The target surface in question spans helices and a neighbouring β-strand on a bacterial stress-response A/B barrel domain-containing protein. It is rich in glutamate and lysine, with nonpolar side chains set among the charges. The binder is a nanobody (VHH), whose three binding loops are CDR1, CDR2 and CDR3.

Target sequence: MIKHVVMWEFKDQAAGNTKEENIELAAEKLCSLKDLVEQIKFLEVGKNINQSGAAYELVLITEFESSADLDQYQIHPEHEKVKTFIGEVAAKRVLVDYEK

Starting binder: DVQLVESGGGLVQAGGSLRLSCAASGFTFHRYFMYWGRQAPGKGREWVSGISWNGRNTAYASSVKGRFTISRDNAKNTLYLQMNNLKPEDTALYYCVKLLIERDPNTLRVNSNNYWGQGTQVTVSS

The two are predicted to dock like this:
């Protein structure tokens, strides 16, 4: 199993919305991917509860059976739509992929 | 039992309008995010539009933005999709989807598939 973990910080305002609104929209769009991309075997989205300056604001945790399945996810049309929205509203993105 | 029953589909000419409805039961509707998905013949499922539990936050696929409007009536446990200026490429089976996300702010989890209705057919002729 491959774990794909992504974290974002968001712009204070983007796409005509506040940061909090965009975090909720991003979470909704990310959660919908579980139904739309068959390669996703596990999906969790979590909102940050830590108030320190080191904290990111949203995490995606996904699992795939193989690196080939992760590659298919990354080029999937529904993933590209979500990536486009998040690219408009996010300020920073980090990721870790690891084998489980 | 979660039940989602879509209605309001039909045959319409390009440029026309339809209003889809989704009657929801078996869960506390106003606590959950909802979306409309669609599937054209021979294609994969596609996200169309989503709405937060209180209706304040909405989002649209770029292909429908400006033409479609999602809304919800939490008193009637009903989700809506107003579709204007319909195009042949909008032809699909439209599904109401209950997300596993609810308004509880601290943890969003999706360990299983979200709930999908049976769908309502929209056919747009040129």

Numbering runs sequentially along each chain, not by an antibody scheme. All structures and binding effects here come from computation, not measurement. Each variant changes the binder and is compared with the baseline, the best design so far. The first baseline is the starting binder, which has no reliably modelled position on the target.

## Variant 1

Proline in place of Asn113 and glycine in place of Asn114 — predicted effect: unfavorable for binding. Proline restricts the CDR3 backbone while glycine loosens it. Neither design docks convincingly, so there are no contacts to compare.

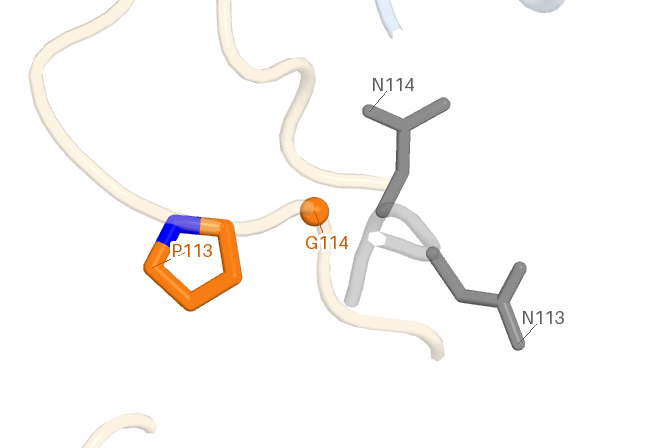
Pro113 and Gly114 in orange over the superposed old side chains in gray, with no target residue (otherwise blue) near enough to draw. These views use one predicted model apiece and draw its polar contacts as dashes; some don't hold up in repeat predictions, and the text doesn't count them.

## Variant 2

When introduced into this binder, proline in place of Arg56, leucine in place of Ala59 and aspartate in place of Asn114 impair predicted binding. These CDR2 and CDR3 changes make the binder more negative, and its placement stays uncertain.

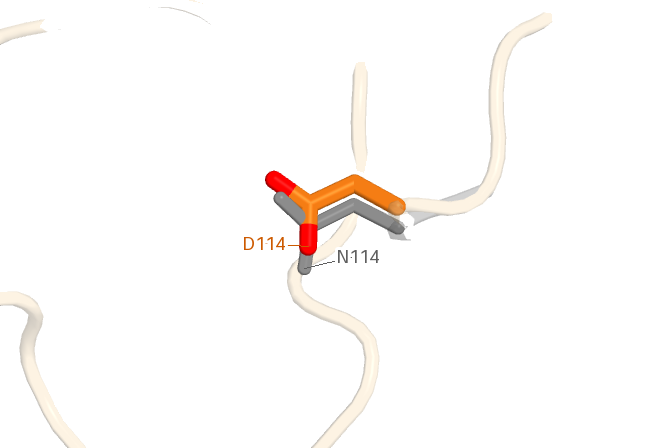
Aspartate in place of Asn114, with no target residue in range.

## Variant 3

The predicted affinity conferred by glycine in place of both Pro105 and Asn106, with proline in place of Asn113, trails that of the baseline. Redistributing flexibility along CDR3 yields no dependable pose.

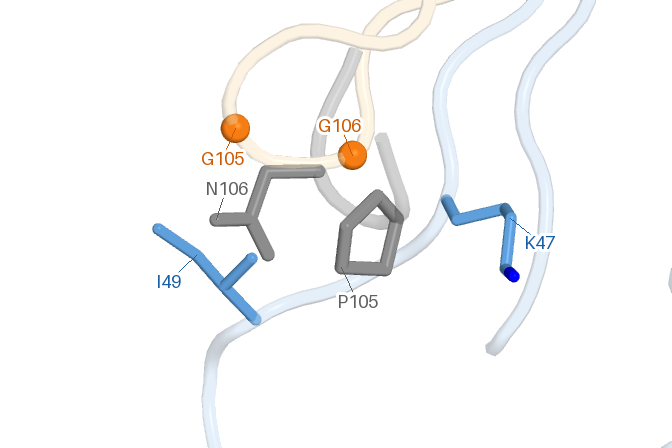
Glycines in place of Pro105 and Asn106, with target Lys47 and Ile49.

## Variant 4

Modelled binding with arginine in place of both Phe33 and Ala59, and phenylalanine in place of Leu108: reduced, tentatively. The target has many acidic residues, yet this set, with new positive charges in CDR1 and CDR2, finds no clear site.

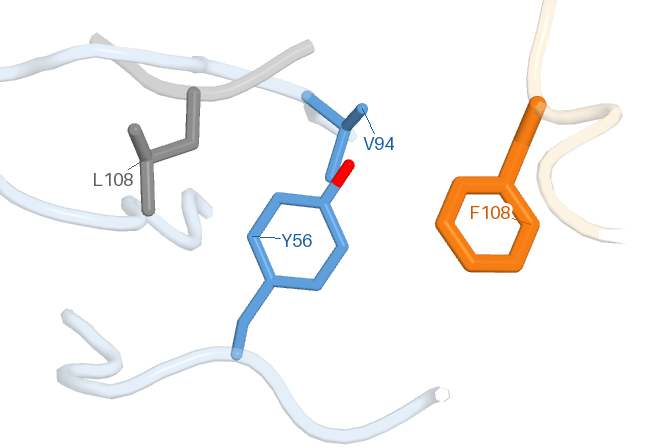
Phenylalanine in place of Leu108, with target Tyr56 and Val94.

## Variant 5

With arginine in place of Phe33, glutamate in place of Arg109 and lysine in place of Asn114, the binder may well bind less avidly, by prediction. CDR1 loses an aromatic ring and the CDR3 charges are rearranged, but no trustworthy contacts explain the decline.

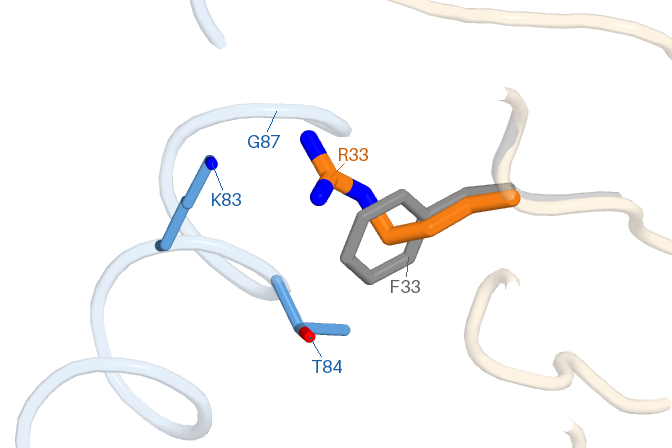
Arginine in place of Phe33, with target Lys83, Thr84 and Gly87.

## Variant 6

Predicted affinity with histidine in place of Tyr35, aspartate in place of Asn106 and arginine in place of Asn114: reduced. A smaller ring in CDR1 and two new charges in CDR3 leave the docking unresolved.

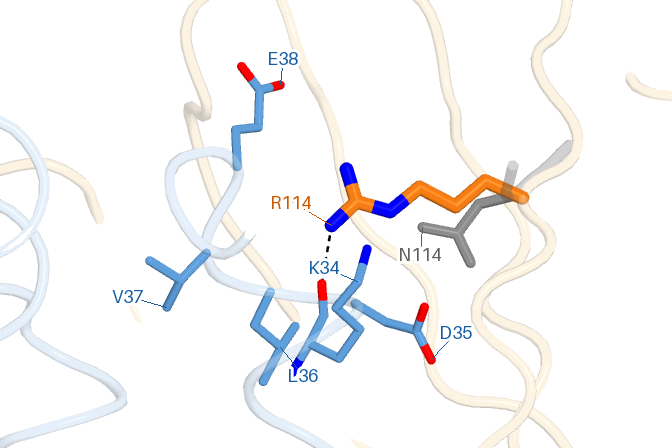
Arginine in place of Asn114, with target Lys34 through Glu38.

## Variant 7

Asparagine in place of Tyr35 and tyrosine in place of Val110 — predicted effect: unfavorable for binding. CDR1 gives up a ring and CDR3 gains one, again without a settled pose. The starting binder remains the baseline.

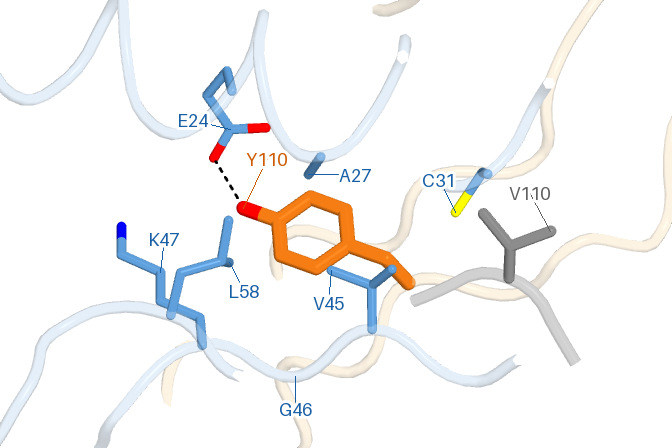
Tyrosine in place of Val110, with target residues including Glu24, Cys31 and Val45.

## Variant 8

Introduced together, leucine in place of Asn57, arginine in place of Asp104 and glycine in place of Asn106 greatly improve predicted binding. The binder now has a defined pose. In CDR2, Leu57 rests against target Glu21, whose methylene groups can accommodate a nonpolar neighbour despite the charged tip. In CDR3, Gly106 grazes target Lys47, and Arg104 makes no lasting contact.

Leucine may supply an anchor while glycine lets the loop approach, but their contributions cannot be separated. All three changes carry forward.

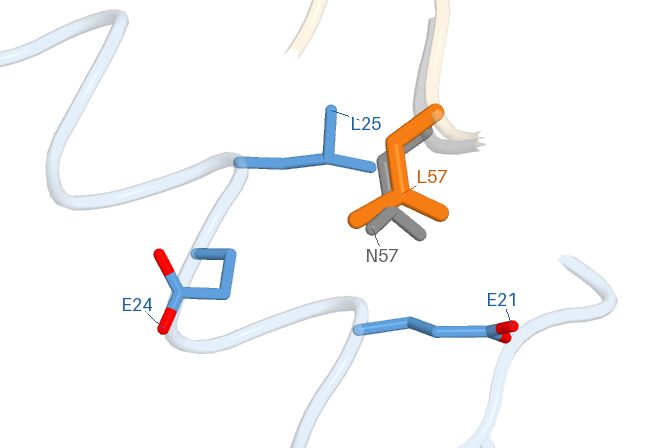
Leucine in place of Asn57, with target Glu21, Glu24 and Leu25.

## Variant 9

The computed affinity conferred by serine in place of His30, lysine in place of Glu102 and proline in place of Asn113 falls short of the baseline's. Binder positions 30 and 102 have no regular target partner before or after. Asn113 hydrogen-bonds to target Lys34, a bond that proline's nonpolar ring does not replace, and binder Asn111 also comes away from target Phe42. These CDR3 losses plausibly explain the decline, and the baseline stands.

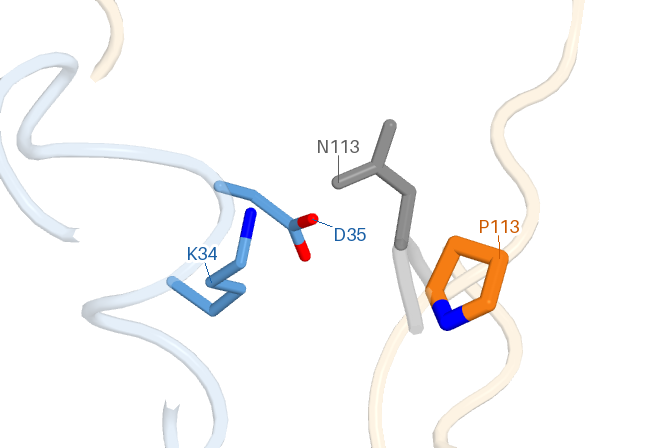
Proline in place of Asn113, with target Lys34 and Asp35.

## Variant 10

Predicted binding with valine in place of Tyr35, threonine in place of Gly50 and glycine in place of Asn113: sharply reduced. In the baseline, Tyr35 lies against target Ser32, Gly50 brushes target Glu28, and Asn113 bonds to target Lys34. The variant has no reliable pose and is dropped. Valine may lack the ring's reach, and threonine may crowd a spot where glycine fits.

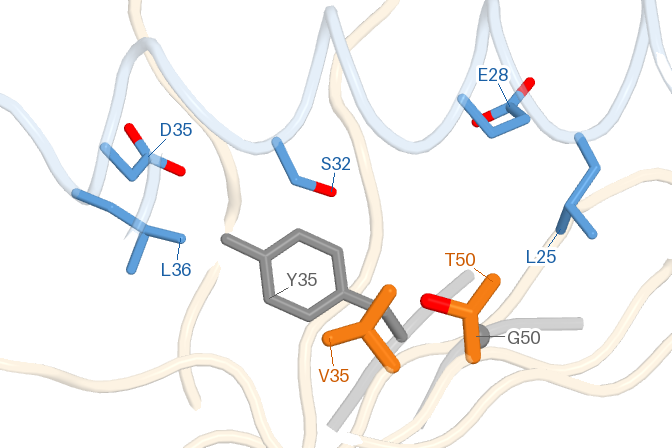
Valine in place of Tyr35 and threonine in place of Gly50, with target residues including Glu28 and Ser32.

## Variant 11

With aspartate in place of Phe33, arginine in place of Leu99, lysine in place of Pro105 and serine in place of Asn114, the binder is expected to bind far less avidly. Beforehand, Phe33 covers target Glu24 and Glu28, and Leu99 meets target Glu28, Cys31 and Ser32. Asn114 hydrogen-bonds to target Asp35, while Pro105 has no steady partner.

Afterwards the docking is uncertain. Aspartate beside two glutamates probably brings repulsion, and arginine may be hard to bury where leucine sits. The baseline is kept.

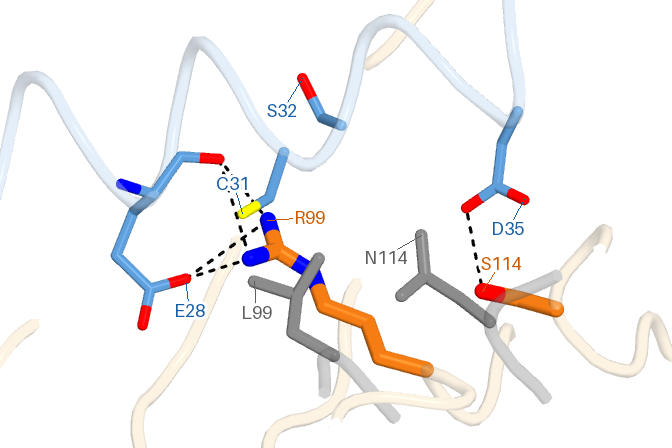
Arginine in place of Leu99 and serine in place of Asn114, with target Glu28, Cys31, Ser32 and Asp35.

## Variant 12

Predicted affinity with alanine in place of Leu100, lysine in place of Glu102, valine in place of Asn111 and glycine in place of Asn114: improved. The changed residues gain no contacts themselves. Binder positions 100 and 102 still have no steady partner, Val111 gives up the contact with target Phe42, and Gly114 keeps only the backbone hydrogen bond to target Asp35.

The gains lie elsewhere. Binder Tyr35 trades packing against target Ser32 for a hydrogen bond to target Glu28, Gly106 pairs backbone to backbone with target Lys47, and Leu108 reaches target Cys31. Binder Leu99 and Ile101 lose their packing against target Glu28. The loop seems to reseat along the target strand, though no single change can be credited. All four enter the baseline.

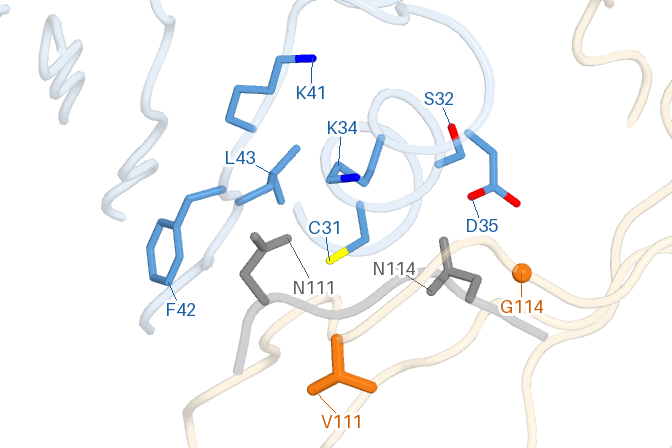
Glycine in place of Asn114 and valine in place of Asn111, with target residues including Lys34, Asp35 and Phe42.

## Variant 13

Phenylalanine in place of Leu57 and valine in place of both Leu99 and Leu108 — predicted effect: strongly unfavorable for binding. In the baseline, Leu57 nestles among target Glu21, Glu24 and Leu25, and Leu99 sits on target Cys31 and Ser32. Leu108 also meets that cysteine, and shares a backbone hydrogen bond with target Val45.

All the replacements are hydrophobic, yet the defined pose disappears and the variant is set aside. Shape probably matters: phenylalanine is bulkier than leucine, while valine is shorter and branches nearer the backbone.

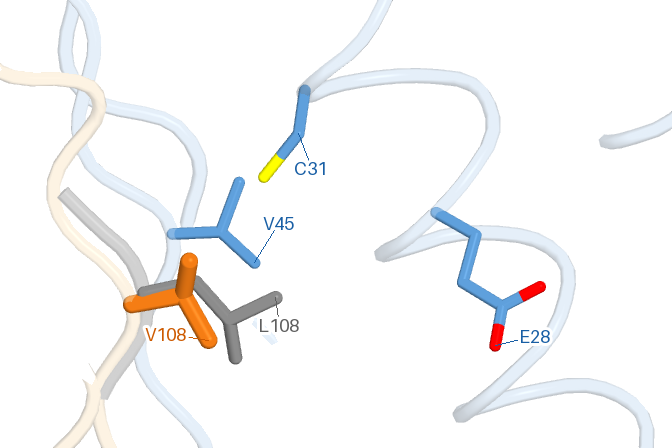
Valine in place of Leu108, with target Glu28, Cys31 and Val45.

## Variant 14

When introduced into this binder, glycine in place of Pro105 and glycine in place of Ser112 improve modelled binding. The contacts do not show why: before and after, binder position 105 has no steady partner and position 112 only skims target Asp35. Extra backbone freedom may ease strain in the bound CDR3. Both glycines carry forward.

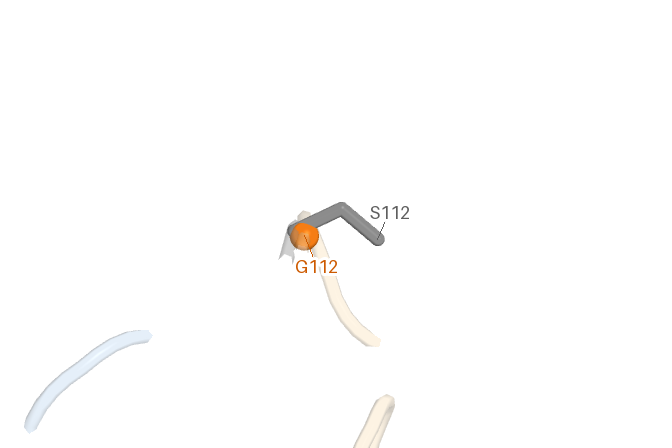
Glycine in place of Ser112, with no target residue close enough to show.

## Variant 15

The predicted affinity conferred by glycine in place of Leu57, histidine in place of Arg109 and serine in place of Asn113 trails the baseline's by a wide margin. Where Leu57 packs against target Glu21, Glu24 and Leu25, glycine merely brushes target Asn17 and Leu25. His109 retains arginine's contact with target Phe42 but loses the packing and salt bridge with target Glu44, as suits a shorter, mostly neutral side chain. Binder position 113 stays marginal.

Binder Tyr35 swaps its bond to target Glu28 for contact with target Ser32, while Trp47 and Ala59 pick up target Lys29 and Phe85, respectively. These gains apparently do not compensate, and the baseline holds.

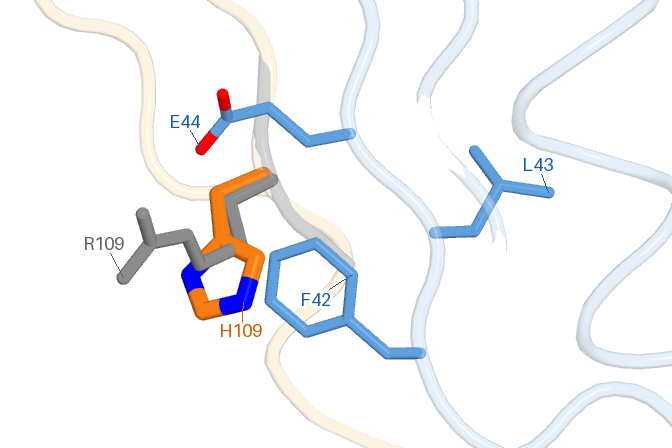
Histidine in place of Arg109, with target Phe42, Leu43 and Glu44.

## Variant 16

Computed binding with phenylalanine in place of Ile101, leucine in place of Gly106, methionine in place of Leu108 and glutamate in place of Arg109: much reduced. Phe101 loses isoleucine's contact with target Cys31. Leu106 keeps the backbone bond to target Lys47 and adds packing there and on target Ile49, while Met108 reproduces leucine's contacts.

Glu109 still touches target Phe42 but sets a negative charge beside target Glu44, where there was a salt bridge. That reversal is a likely contributor, although binder Phe33 also loses target Glu24, and Tyr35 again shifts from target Glu28 to Ser32. None of the changes is kept.

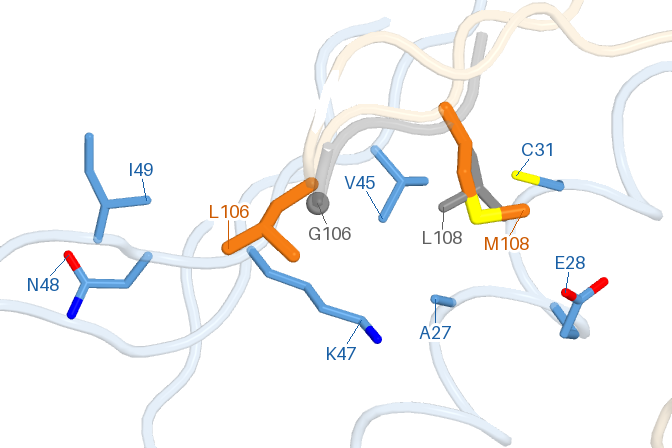
Methionine in place of Leu108 and leucine in place of Gly106, with target residues including Cys31, Val45, Lys47 and Ile49.

## Variant 17

With threonine in place of Phe33, glutamate in place of Leu57, asparagine in place of Thr107 and tyrosine in place of Gly112, the binder may well bind far less avidly, according to the prediction. In the baseline, Phe33 and Leu57 lie on the target's helical glutamates, Thr107 leans on target Glu44, and Gly112 grazes target Asp35. The variant cannot be placed with confidence and is dropped. Glu57 would plausibly be repelled by target Glu21 and Glu24, and threonine offers less packing surface than a ring.

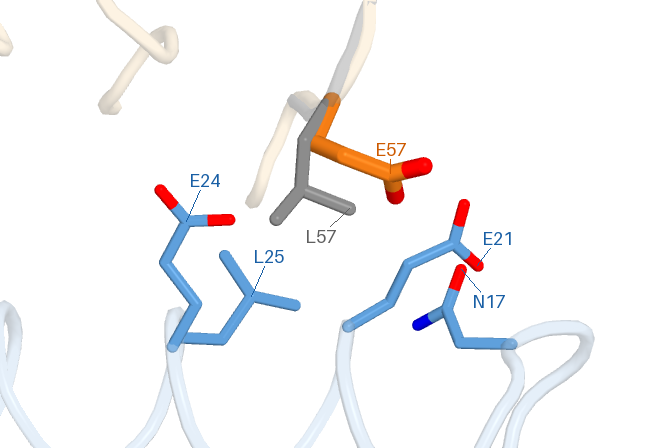
Glutamate in place of Leu57, overlaid on the baseline pose with target Asn17, Glu21, Glu24 and Leu25.

## Variant 18

Predicted affinity with asparagine in place of both Phe33 and Leu99, and glutamate in place of Ala59: greatly reduced. Phe33 and Leu99 together cover target Glu24, Glu28, Cys31 and Ser32, while Ala59 just reaches target Leu25 and Lys29. No dependable pose survives the changes, perhaps because polar groups are costly to strip of water and replace that packing poorly. The baseline is unchanged.

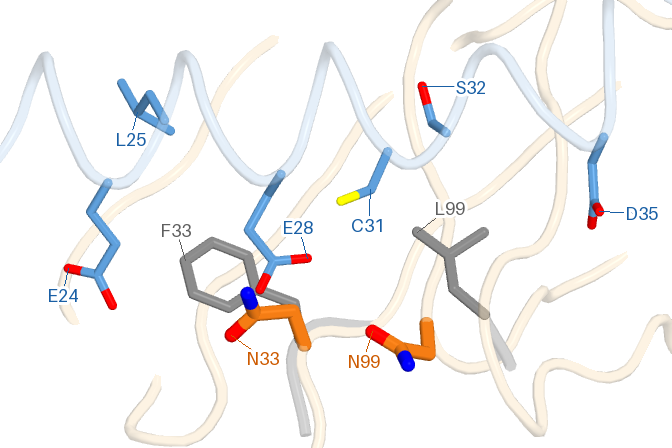
Asparagines in place of Phe33 and Leu99, overlaid on the baseline pose with target residues including Glu24, Glu28 and Cys31.

## Variant 19

Serine in place of Tyr35, threonine in place of Leu57, methionine in place of Leu99 and lysine in place of Ile101 — predicted effect: strongly unfavorable for binding. Baseline Tyr35 hydrogen-bonds to both the backbone and side chain of target Glu28, Leu57 sits on target Glu21, Glu24 and Leu25, and Leu99 and Ile101 share target Cys31. The variant has no clear placement and is not kept. Serine is probably too short for those bonds, threonine offers less nonpolar surface, and lysine brings charge to a hydrophobic cluster.

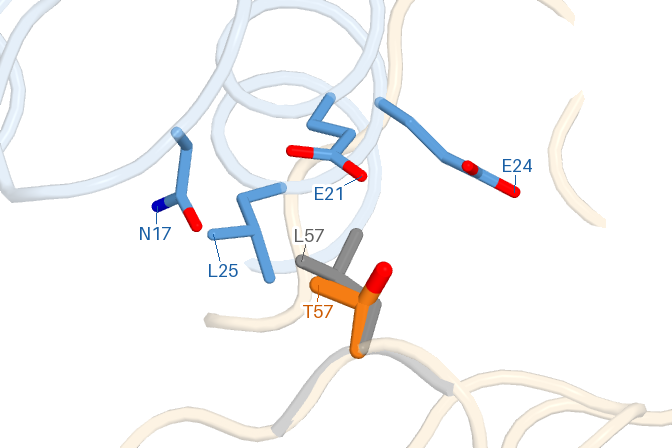
Threonine in place of Leu57, overlaid on the baseline pose with target Asn17, Glu21, Glu24 and Leu25.

## What the predictions favor

The best design is variant 14, which combines the changes of variants 8, 12 and 14. Its predicted binding far exceeds that of the start, and its interface is modelled with confidence.

Final binder: DVQLVESGGGLVQAGGSLRLSCAASGFTFHRYFMYWGRQAPGKGREWVSGISWNGRLTAYASSVKGRFTISRDNAKNTLYLQMNNLKPEDTALYYCVKLAIKRRGGTLRVVGNGYWGQGTQVTVSS

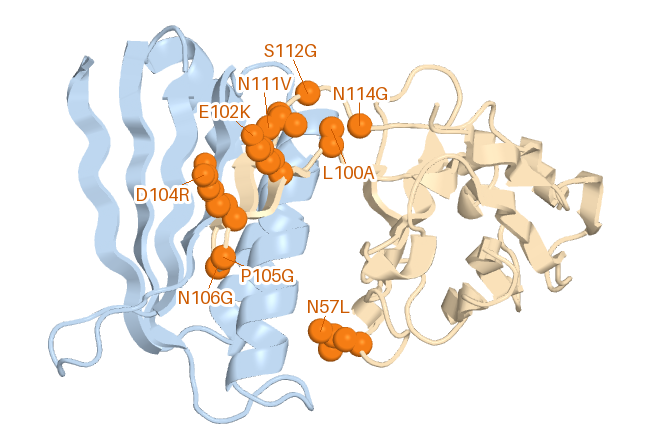
The final complex, with the target pale blue, the binder pale orange and side chains that differ from the start as orange spheres.

On the target's helices, the predictions favor well-fitted nonpolar side chains, even over acidic residues. Binder Leu57 and Phe33 cover the stretch from target Glu21 to Glu28, and binder Leu99, Ile101, Leu108 and Val110 surround target Cys31. Polar partners complete the patch: binder Tyr35 and Arg103 engage target Glu28, while Trp116 and the Gly114 backbone bond to target Asp35. In the framework, binder Glu46 forms a salt bridge with target Lys81, and the Trp47 backbone bonds to target Glu78.

Along the strand, they favor backbone pairing of binder Gly106, Leu108 and Val110 with target Lys47, Val45 and Leu43, plus a long positive side chain at binder position 109 facing target Glu44. Glycines at binder positions 105, 106, 112 and 114 accompany the gains, though glycine-bearing sets did not always help the starting binder.

Because changes always come in groups, preferences at single positions remain inferences. With that limit, the predictions argue against acidic residues at binder positions 33, 57 and 109, smaller replacements for Phe33 or Tyr35, proline at position 113, and shortening the interface leucines or making them polar.